Mutating a helical minibinder against a TlpA family disulfide reductase

An arginine on a loop, followed by a lysine, a threonine and a second arginine, marked one end of the binding site on the target, a TlpA family protein disulfide reductase from Roseiconus lacunae. All structures and outcomes described here were computed, and none was measured in an experiment.

Target sequence: MQLPDTPLPENSGESTEADSGKGGLEMPDLNDAAKQESPAVDLRLASWKEVEAKAKSTGKVTVVDLWSTSCAPCIKEFPELVKLHREQGDQIACFAVSVDYDGRKTRPPETYTEMVTEFLASKKAEFPNFLCETPSDEVFSTVDLPSIPAVLVFDEEGNLVKRFIDVGETAGFTYESHVRPFLETLGS

Starting minibinder, 92 residues: MRRRFFDDFDEFFLEVERDLERMKRILRRVFERMEELFREFIEAIDKGKEAAYKKLIEIEDESEYLYRSVAYQFSYYFRRLKERYREYRRRR

Co-folded model of the target and the binder:
């Protein structure tokens, strides 16, 4: 269970309202006239145990981004994960893991699939994506995190070598200011 | 040089204050969410008794989640406070 994706970020509406104008919306145009359908996003429902095992077994430095559709700071920073994958995907594996499922009985994991898929498609998240079936509070206790935004870095041997918490430019991290510089220390 | 003053504003104080502000935000957001949930219930009453009852089931479900989340996060930050103090004590 995580507080920031629903009630606690002062922007609980911001994560869902942040893009009411549909900025970045892929609009249909004549470039789309010949296509049959967009490529499917690689999104799988998986337990945290399964996701962690995959992250540890890539043979590369692996970045795991924990996010949710109600986390405005996560959403704002997500394009930086996409950029990292585009620029360094041959050397660095990138995973995105939605922790929208918080264990509520009235909102089982599959209820988030459409919204998560739409977001990932809109960002062209062309790396492995997961909708976590483990309740968010169990994920956080397992990896010793308070909440999201969070980024985990595993080394080539599958060891968790860094946890970034609180995305942002104040007391938290960003990809540019914190994650990317850390990744460079692993590659030298 | 103002070493006593510098020690009063060292890394320990700054990190603890940041964690306190995070905990304050957690409580503020919980209160705001509770207000939203009550508003949703009132709106559901206007739609009829069955809608209101269904909303209460959802509210009960979410309230359990909110309670667990707050408890976990506060435990995390108090454990971190202990760790920060141990490092501070060890330095001097």
């Amino acid at each position: 269970m995580q507080l920031p994706d629903t009630p606690l970020p002062e922007n609980s509406g911001e994560s869902t309202e942040a893009d009411s104008g549909k900025g970045g919306l892929e609009m249909p145009d004549l470039n789309d006239a010949a296509k049959q359908e967009s490529p499917a996003v690689d999104l799988r429902l998986a337990s945290w145990k399964e996701v962690e095992a995959k992250a540890k077994s890539t043979g590369k430095v692996t970045v795991v981004d924990l996010w949710s559709t109600s986390c405005a700071p996560c959403i704002k920073e997500f394009p930086e994960l996409v950029k990292l994958h585009r620029e360094q995907g041959d050397q660095i594996a990138c995973f995105a893991v939605s922790v929208d499922y918080d264990g509520r009985k009235t909102r089982p994991p599959e209820t988030y699939t459409e919204m998560v898929t739409e977001f990932l498609a809109s960002k062209k998240a062309e790396f492995p994506n997961f909708l976590c079936e483990t309740p968010s509070d169990e994920v956080f206790s397992t990896v010793d995190l308070p909440s999201i935004p969070a980024v985990l870095v595993f080394d080539e041997e599958g060891n968790l070598v860094k946890r970034f918490i609180d995305v942002g430019e104040t007391a938290g991290f960003t990809y540019e200011s914190h994650v990317r510089p850390f990744l460079e220390t692993l590659g030298s | 040089m103002r070493r006593r003053f510098f020690d009063d504003f060292d890394e320990f104080f700054l990190e603890v204050e940041r964690d306190l502000e995070r905990m304050k935000r957690i409580l503020r957001r919980v209160f705001e969410r509770m207000e939203e949930l009550f508003r949703e219930f009132i709106e559901a009453i206007d739609k009829g008794k069955e809608a209101a009852y269904k909303k209460l089931i959802e509210i009960e479900d979410e309230s359990e989640y909110l309670y667990r989340s707050v408890a976990y996060q506060f435990s995390y930050y108090f454990r971190r406070l202990k760790e920060r103090y141990r490092e501070y004590r060890r330095r001097r």

That arginine was the target's R104. The binder's second helix met its loop with E58, D61, E62 and Y65, then continued through R68, Y72, Y76, Y77 and R79 along the target's stretch from D137 to P146. From the first helix, R22 paired with target D166, and R33 lay near the like charge of R104. Each mutant was compared with its parent sequence, the best design up to that point. Mutations always refer to the binder.

R68E+Y76W changed an arginine that formed a salt bridge with target D137 and a tyrosine that rested against target D144, L145 and P146. Predicted affinity decreased sharply, and the mutant was discarded. It could not be placed reliably on the target. Repulsion between the new glutamate and D137 was a plausible cause, although this pair did not separate the two mutations.

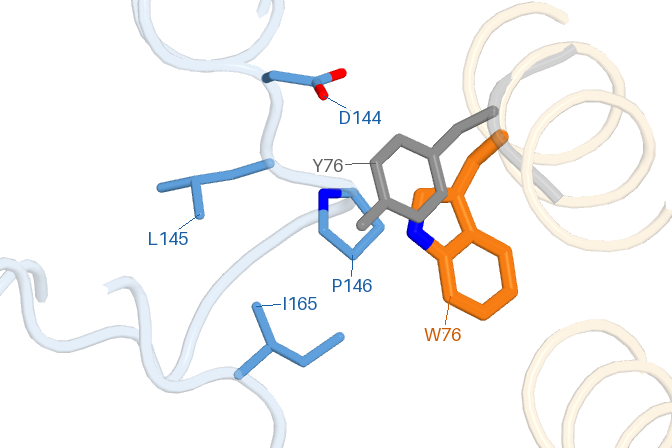
Y76W, overlaid on the parent's pose beside target D144, L145, P146 and I165, with the old side chain gray, the new one orange and target residues blue. Each close-up shows one of several predicted models, with close polar atoms joined by dashes; the text counts only contacts that most of the models share.

V70L+R79K altered a second-helix valine with no steady target contact and the arginine paired with target D144. Predicted affinity was essentially unchanged, so the parent sequence stayed. The binder shifted, but L70 remained out of contact and K79 kept the salt bridge, suggesting that either positive side chain could serve there.

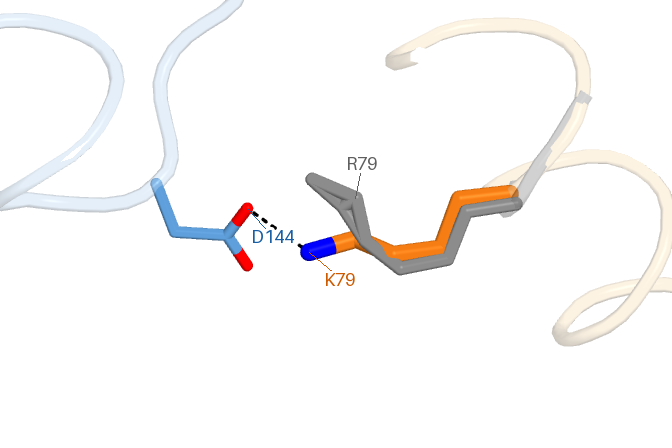
R79K beside target D144.

D19I+Y76W combined a change at a first-helix aspartate, which had no lasting target contact, with replacement of the tyrosine on target D144, L145 and P146. The modelled interface improved, and this mutant became the parent sequence. W76 kept those contacts, reached target I165 and hydrogen-bonded to D144. In the shifted pose, binder R18 met target G168, while binder Y72 gained a hydrogen bond to the backbone of target S141 and lost its packing against L145. The larger indole, with its NH donor, seemed suited to a hydrophobic patch edged by an aspartate. I19 made no steady contact but might have contributed indirectly. In hindsight, R68E was the likelier liability in the first mutant.

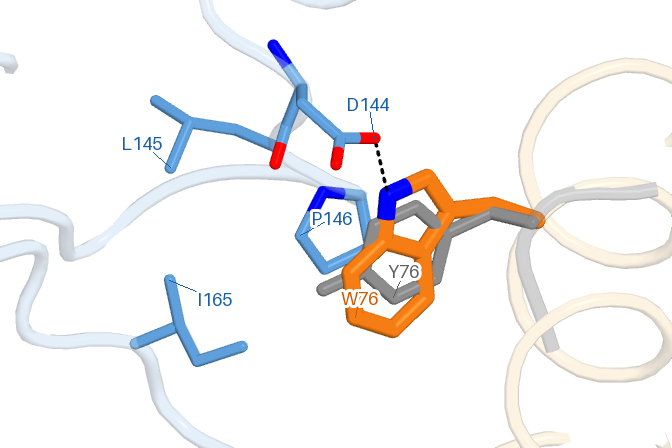
Y76W with target D144, L145, P146 and I165.

R25L+Q73Y replaced a first-helix arginine that grazed target G168 and a second-helix glutamine that lightly touched target P146 and S147. The pair was computed to be strongly unfavorable and was dropped. No dependable pose emerged. Such faint original contacts did not explain the loss, though tyrosine may have been too bulky at position 73.

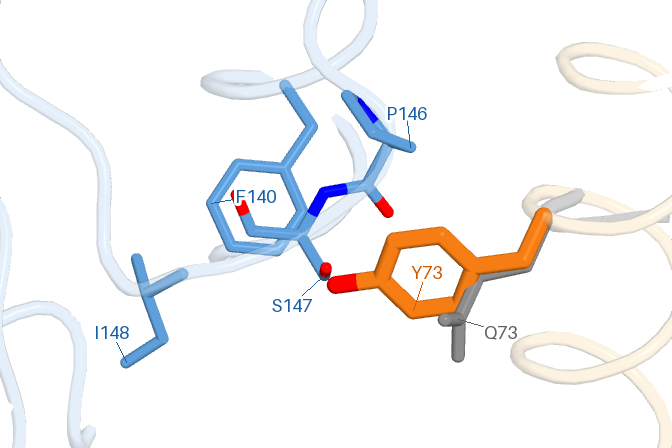
Q73Y, overlaid on the parent's pose near target F140, P146, S147 and I148.

R22Y+R68Y exchanged two arginines for tyrosines. R22 had paired with target D166, and R68 with target D137 while also hydrogen-bonding to the backbone of target D102. The change was predicted to weaken binding greatly, and the parent sequence was retained. The binder's position became uncertain, probably because neutral rings could not replace salt bridges to the target's aspartates.

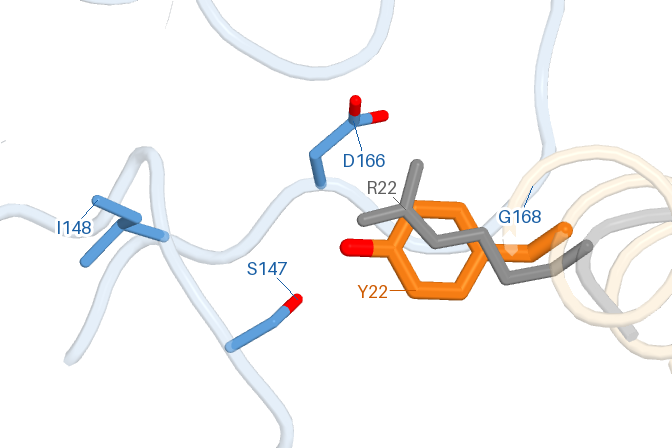
R22Y, overlaid on the parent's pose near target S147, I148, D166 and G168.

D61E+Y65R involved the contacts with the basic loop. D61 had nestled against target R104, K105 and T106, hydrogen-bonding to the backbone of the latter two and to the T106 side chain, while Y65 had lain against target D102 and R104. Predicted affinity decreased, and neither mutation was kept. E61 preserved the hydrogen bonds but no longer packed against R104. R65 touched target G103 and R104, bonded to the G103 backbone and paired with target D137, while binder R18 left target G168. The longer acid, or an extra positive charge beside R104, may have outweighed the new contacts.

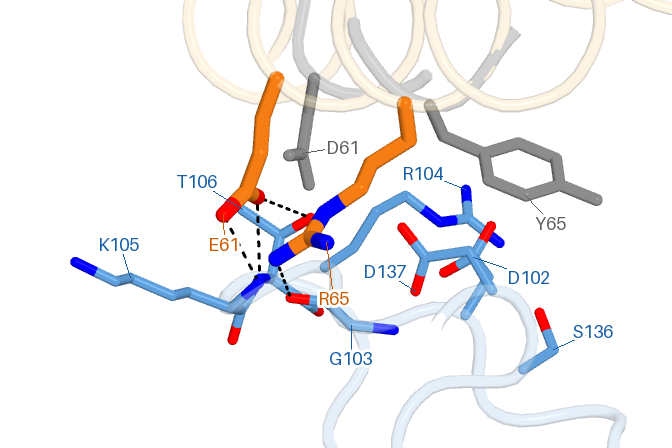
D61E+Y65R with target residues D102 through T106, S136 and D137.

W76M+R79Y changed two partners of target D144: the tryptophan that hydrogen-bonded to it and covered L145, P146 and I165, and the arginine that formed a salt bridge with it. The modelled interface deteriorated severely, and the mutant was set aside. It had no trustworthy pose. Losing the broad ring and the charge pair together probably left this end of the helix poorly anchored.

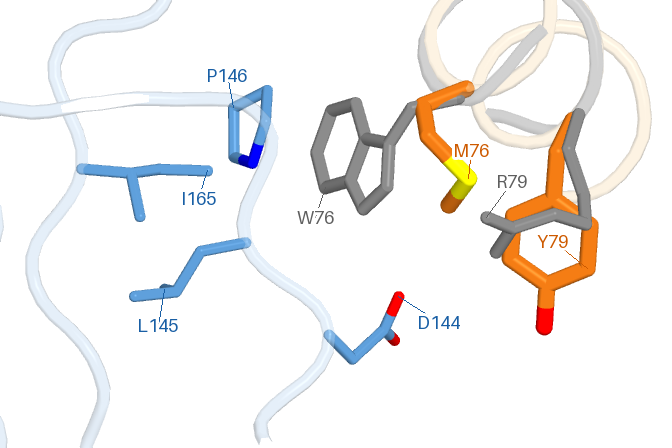
W76M+R79Y, overlaid on the parent's pose with target D144, L145, P146 and I165.

R18G+E62D removed a first-helix side chain lying on target G168 and E169 and shortened the glutamate that packed and paired with target R104. These mutations were expected to reduce affinity and were not carried forward. In the shifted pose, G18 only brushed its neighboring target loop, and D62 formed salt bridges with target R104 and R107 but lost the packing. That loss, or glycine's tendency to destabilize helices, could have been responsible.

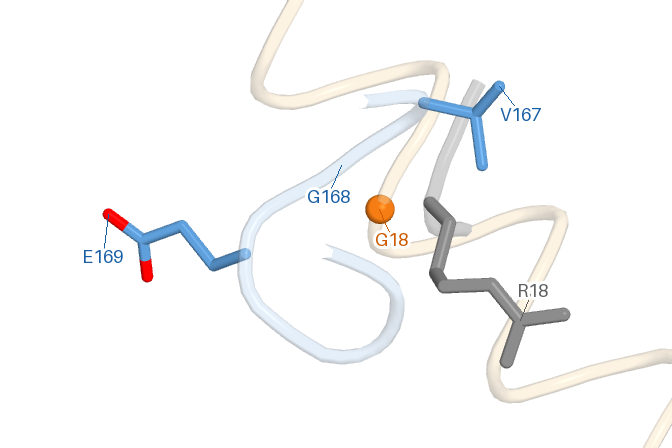
R18G near target V167, G168 and E169.

R18M+E62K revisited the same arginine on target G168 and E169 and the same glutamate paired with target R104. The combination was computed to be unfavorable, leaving the parent sequence in place. The binder moved, M18 settled against target V167, and K62 still touched R104. Turning an attraction into a meeting of positive charges was the most likely cost.

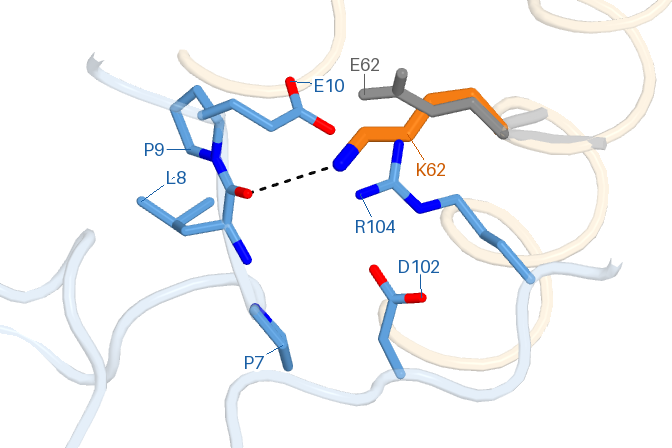
E62K near target L8, E10, D102 and R104, with the parent overlaid on the mutant's pose.

R25Y+E58Y put tyrosines in place of the arginine grazing target G168 and the glutamate resting on target T106. The modelled interface deteriorated, and the mutant was dropped. Y25 reached target E169, Y58 lay against target R107, and binder E62 gained a salt bridge to R107. However, binder R18 left G168, and D61 lost its packing against target R104 and its bond to the K105 backbone. The new rings seemed to have displaced the binder at the expense of existing contacts.

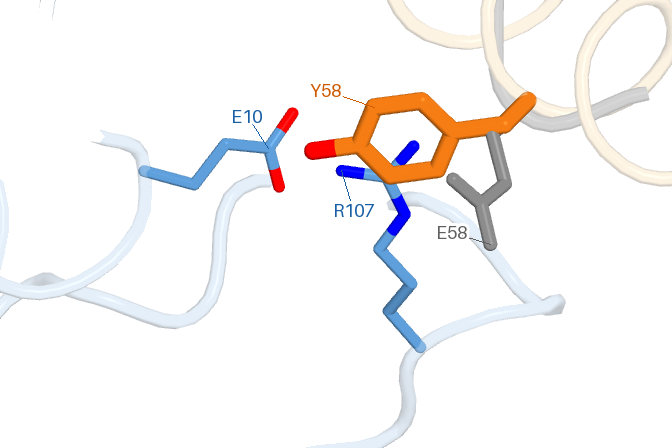
E58Y near target E10 and R107, with the parent overlaid on the mutant's pose.

D61K+R68L replaced the aspartate bonded to target K105 and T106 and the arginine linking target D102 and D137. Predicted affinity fell steeply, so the parent sequence stood. No reliable arrangement was found. Lysine could not accept the loop's hydrogen bonds and leucine could not pair with an acid, so either mutation might have been damaging.

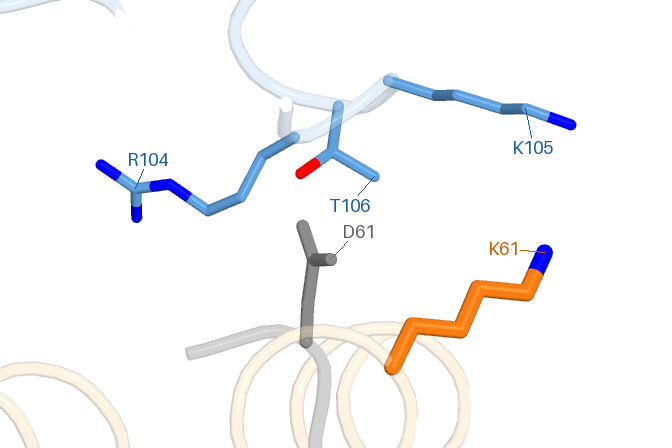
D61K with target R104, K105 and T106.

D61Y+E62W substituted aromatic residues for the aspartate bonded to the target's basic loop and the glutamate paired with its R104. This was expected to reduce affinity greatly, and both mutations were discarded. The mutant lacked a well-defined pose, plausibly because two bulky neutral rings offered neither the charge nor the fit of the acids.

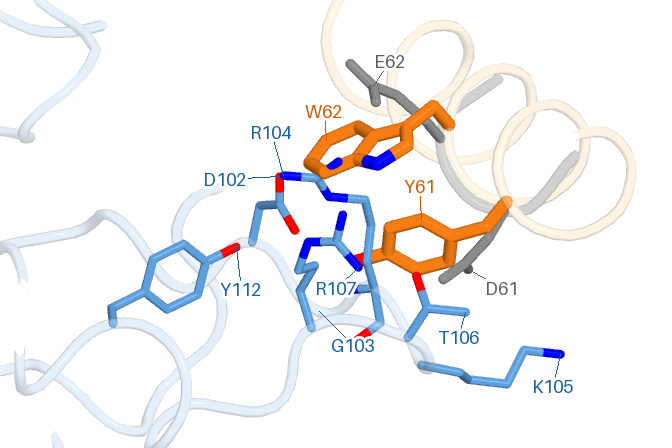
D61Y+E62W, overlaid on the parent's pose with target D102 through R107 and Y112.

R18V+Y65A trimmed the arginine on target G168 and E169 and the tyrosine on target D102 and R104. The pair was predicted to strengthen binding and gave the new parent sequence. V18 had no steady target contact, A65 still touched R104, and a shift let binder Y72 pack against target L145 again. Less bulk may have allowed the helix to seat better, but the contacts did not fully explain the gain, and neither mutation was tested alone.

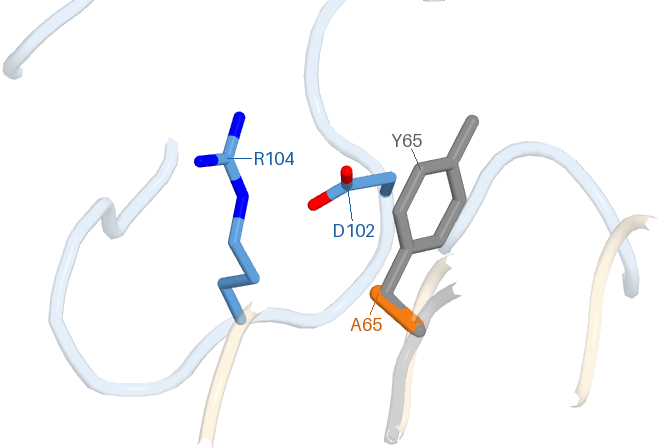
Y65A beside target D102 and R104, with the parent overlaid on the mutant's pose.

D61N+W76F changed the aspartate bonded to target K105 and T106 and the tryptophan that now covered target L145, P146, I165 and V167 while bonding to D144. Predicted affinity decreased by a large margin, and the mutant was not kept. N61 merely touched T106, with the hydrogen bonds gone. F76 lay on D144, L145 and P146 but lost the hydrogen bond and the reach to I165 and V167. Binder E58 also left T106, and Y72 lost its bond to target S141. Both conservative-looking mutations had apparently removed useful chemistry.

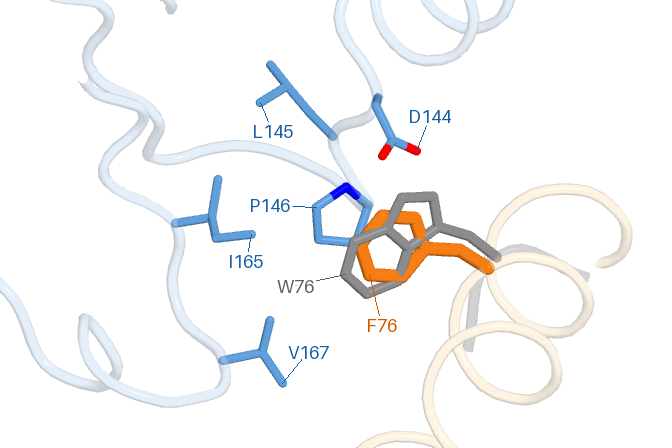
W76F with target D144, L145, P146, I165 and V167.

E43D+D61E shortened a first-helix glutamate with no steady target contact and lengthened the aspartate held against target R104, K105 and T106. The change was predicted to weaken binding and was dropped. D43 stayed out of contact, and E61 reproduced the aspartate's interactions. As the pose shifted, binder R22 met target V167 and binder R33 moved away from R104. These contacts offered no clear explanation.

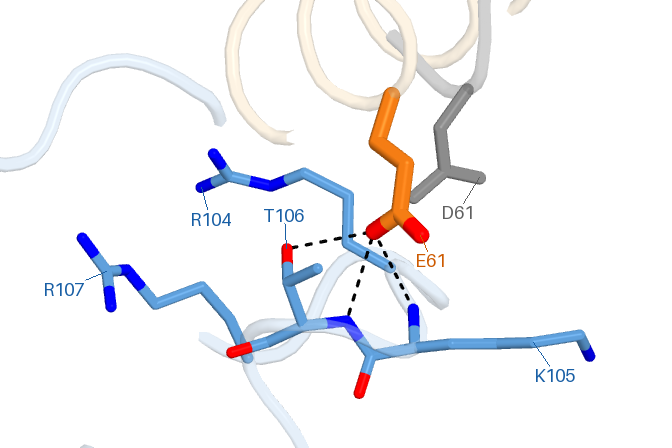
D61E beside target R104, K105, T106 and R107.

R39E+D61E joined the same mutation of the loop-binding aspartate to a charge reversal at a first-helix position lacking steady target contact. It was computed to be unfavorable, and the parent sequence remained. E39 made no steady contact, E61 kept the loop interactions, and binder R33 again shifted away from target R104. All three mutants containing D61E had lost ground with different partners, suggesting that the extra methylene carried a cost, although it was never isolated.

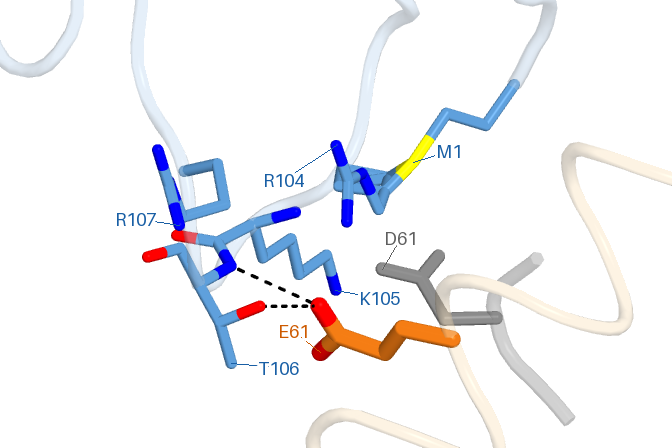
D61E with target M1 and R104 through R107.

The best design overall carried R18V+D19I+Y65A+Y76W. Its interface was modelled with confidence, and its predicted binding was far better than that of the start.

Final sequence: MRRRFFDDFDEFFLEVEVILERMKRILRRVFERMEELFREFIEAIDKGKEAAYKKLIEIEDESEALYRSVAYQFSWYFRRLKERYREYRRRR

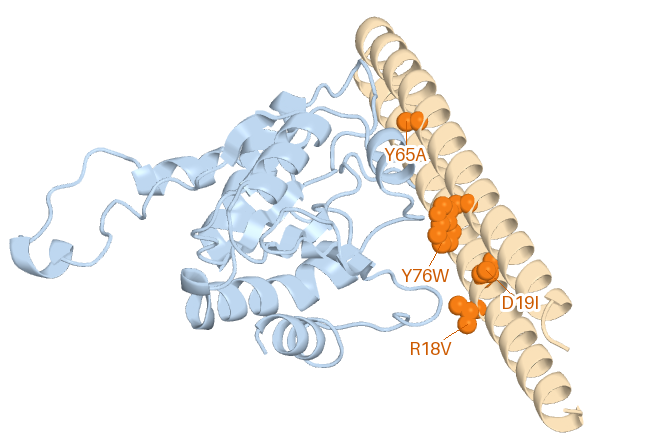
The final complex, with the target pale blue, the binder pale orange and side chains that differ from the start as orange spheres.

The predictions favored a helix that matched the target's changing chemistry along its length. At the target's basic loop, they preferred aspartate at binder position 61 to accept hydrogen bonds and glutamate at 62 to pair with R104, with E58 resting on T106 and alanine sufficing at 65. Opposite the target's acids, they favored arginine at 68 for D137, arginine at 22 near D166, and a positive residue at 79 for D144. Around target P146, the unmutated Y72 and Y77 supplied aromatic packing, and tryptophan was preferred at 76, where it bonded to D144 and reached I165 and V167. Mutants fared worse in the predictions when they reversed or removed the charges at 61, 62 or 68, lengthened D61, shrank W76, or brought bulky rings to 58 or 73. Because mutations came in pairs, each of these single-position preferences remained an inference.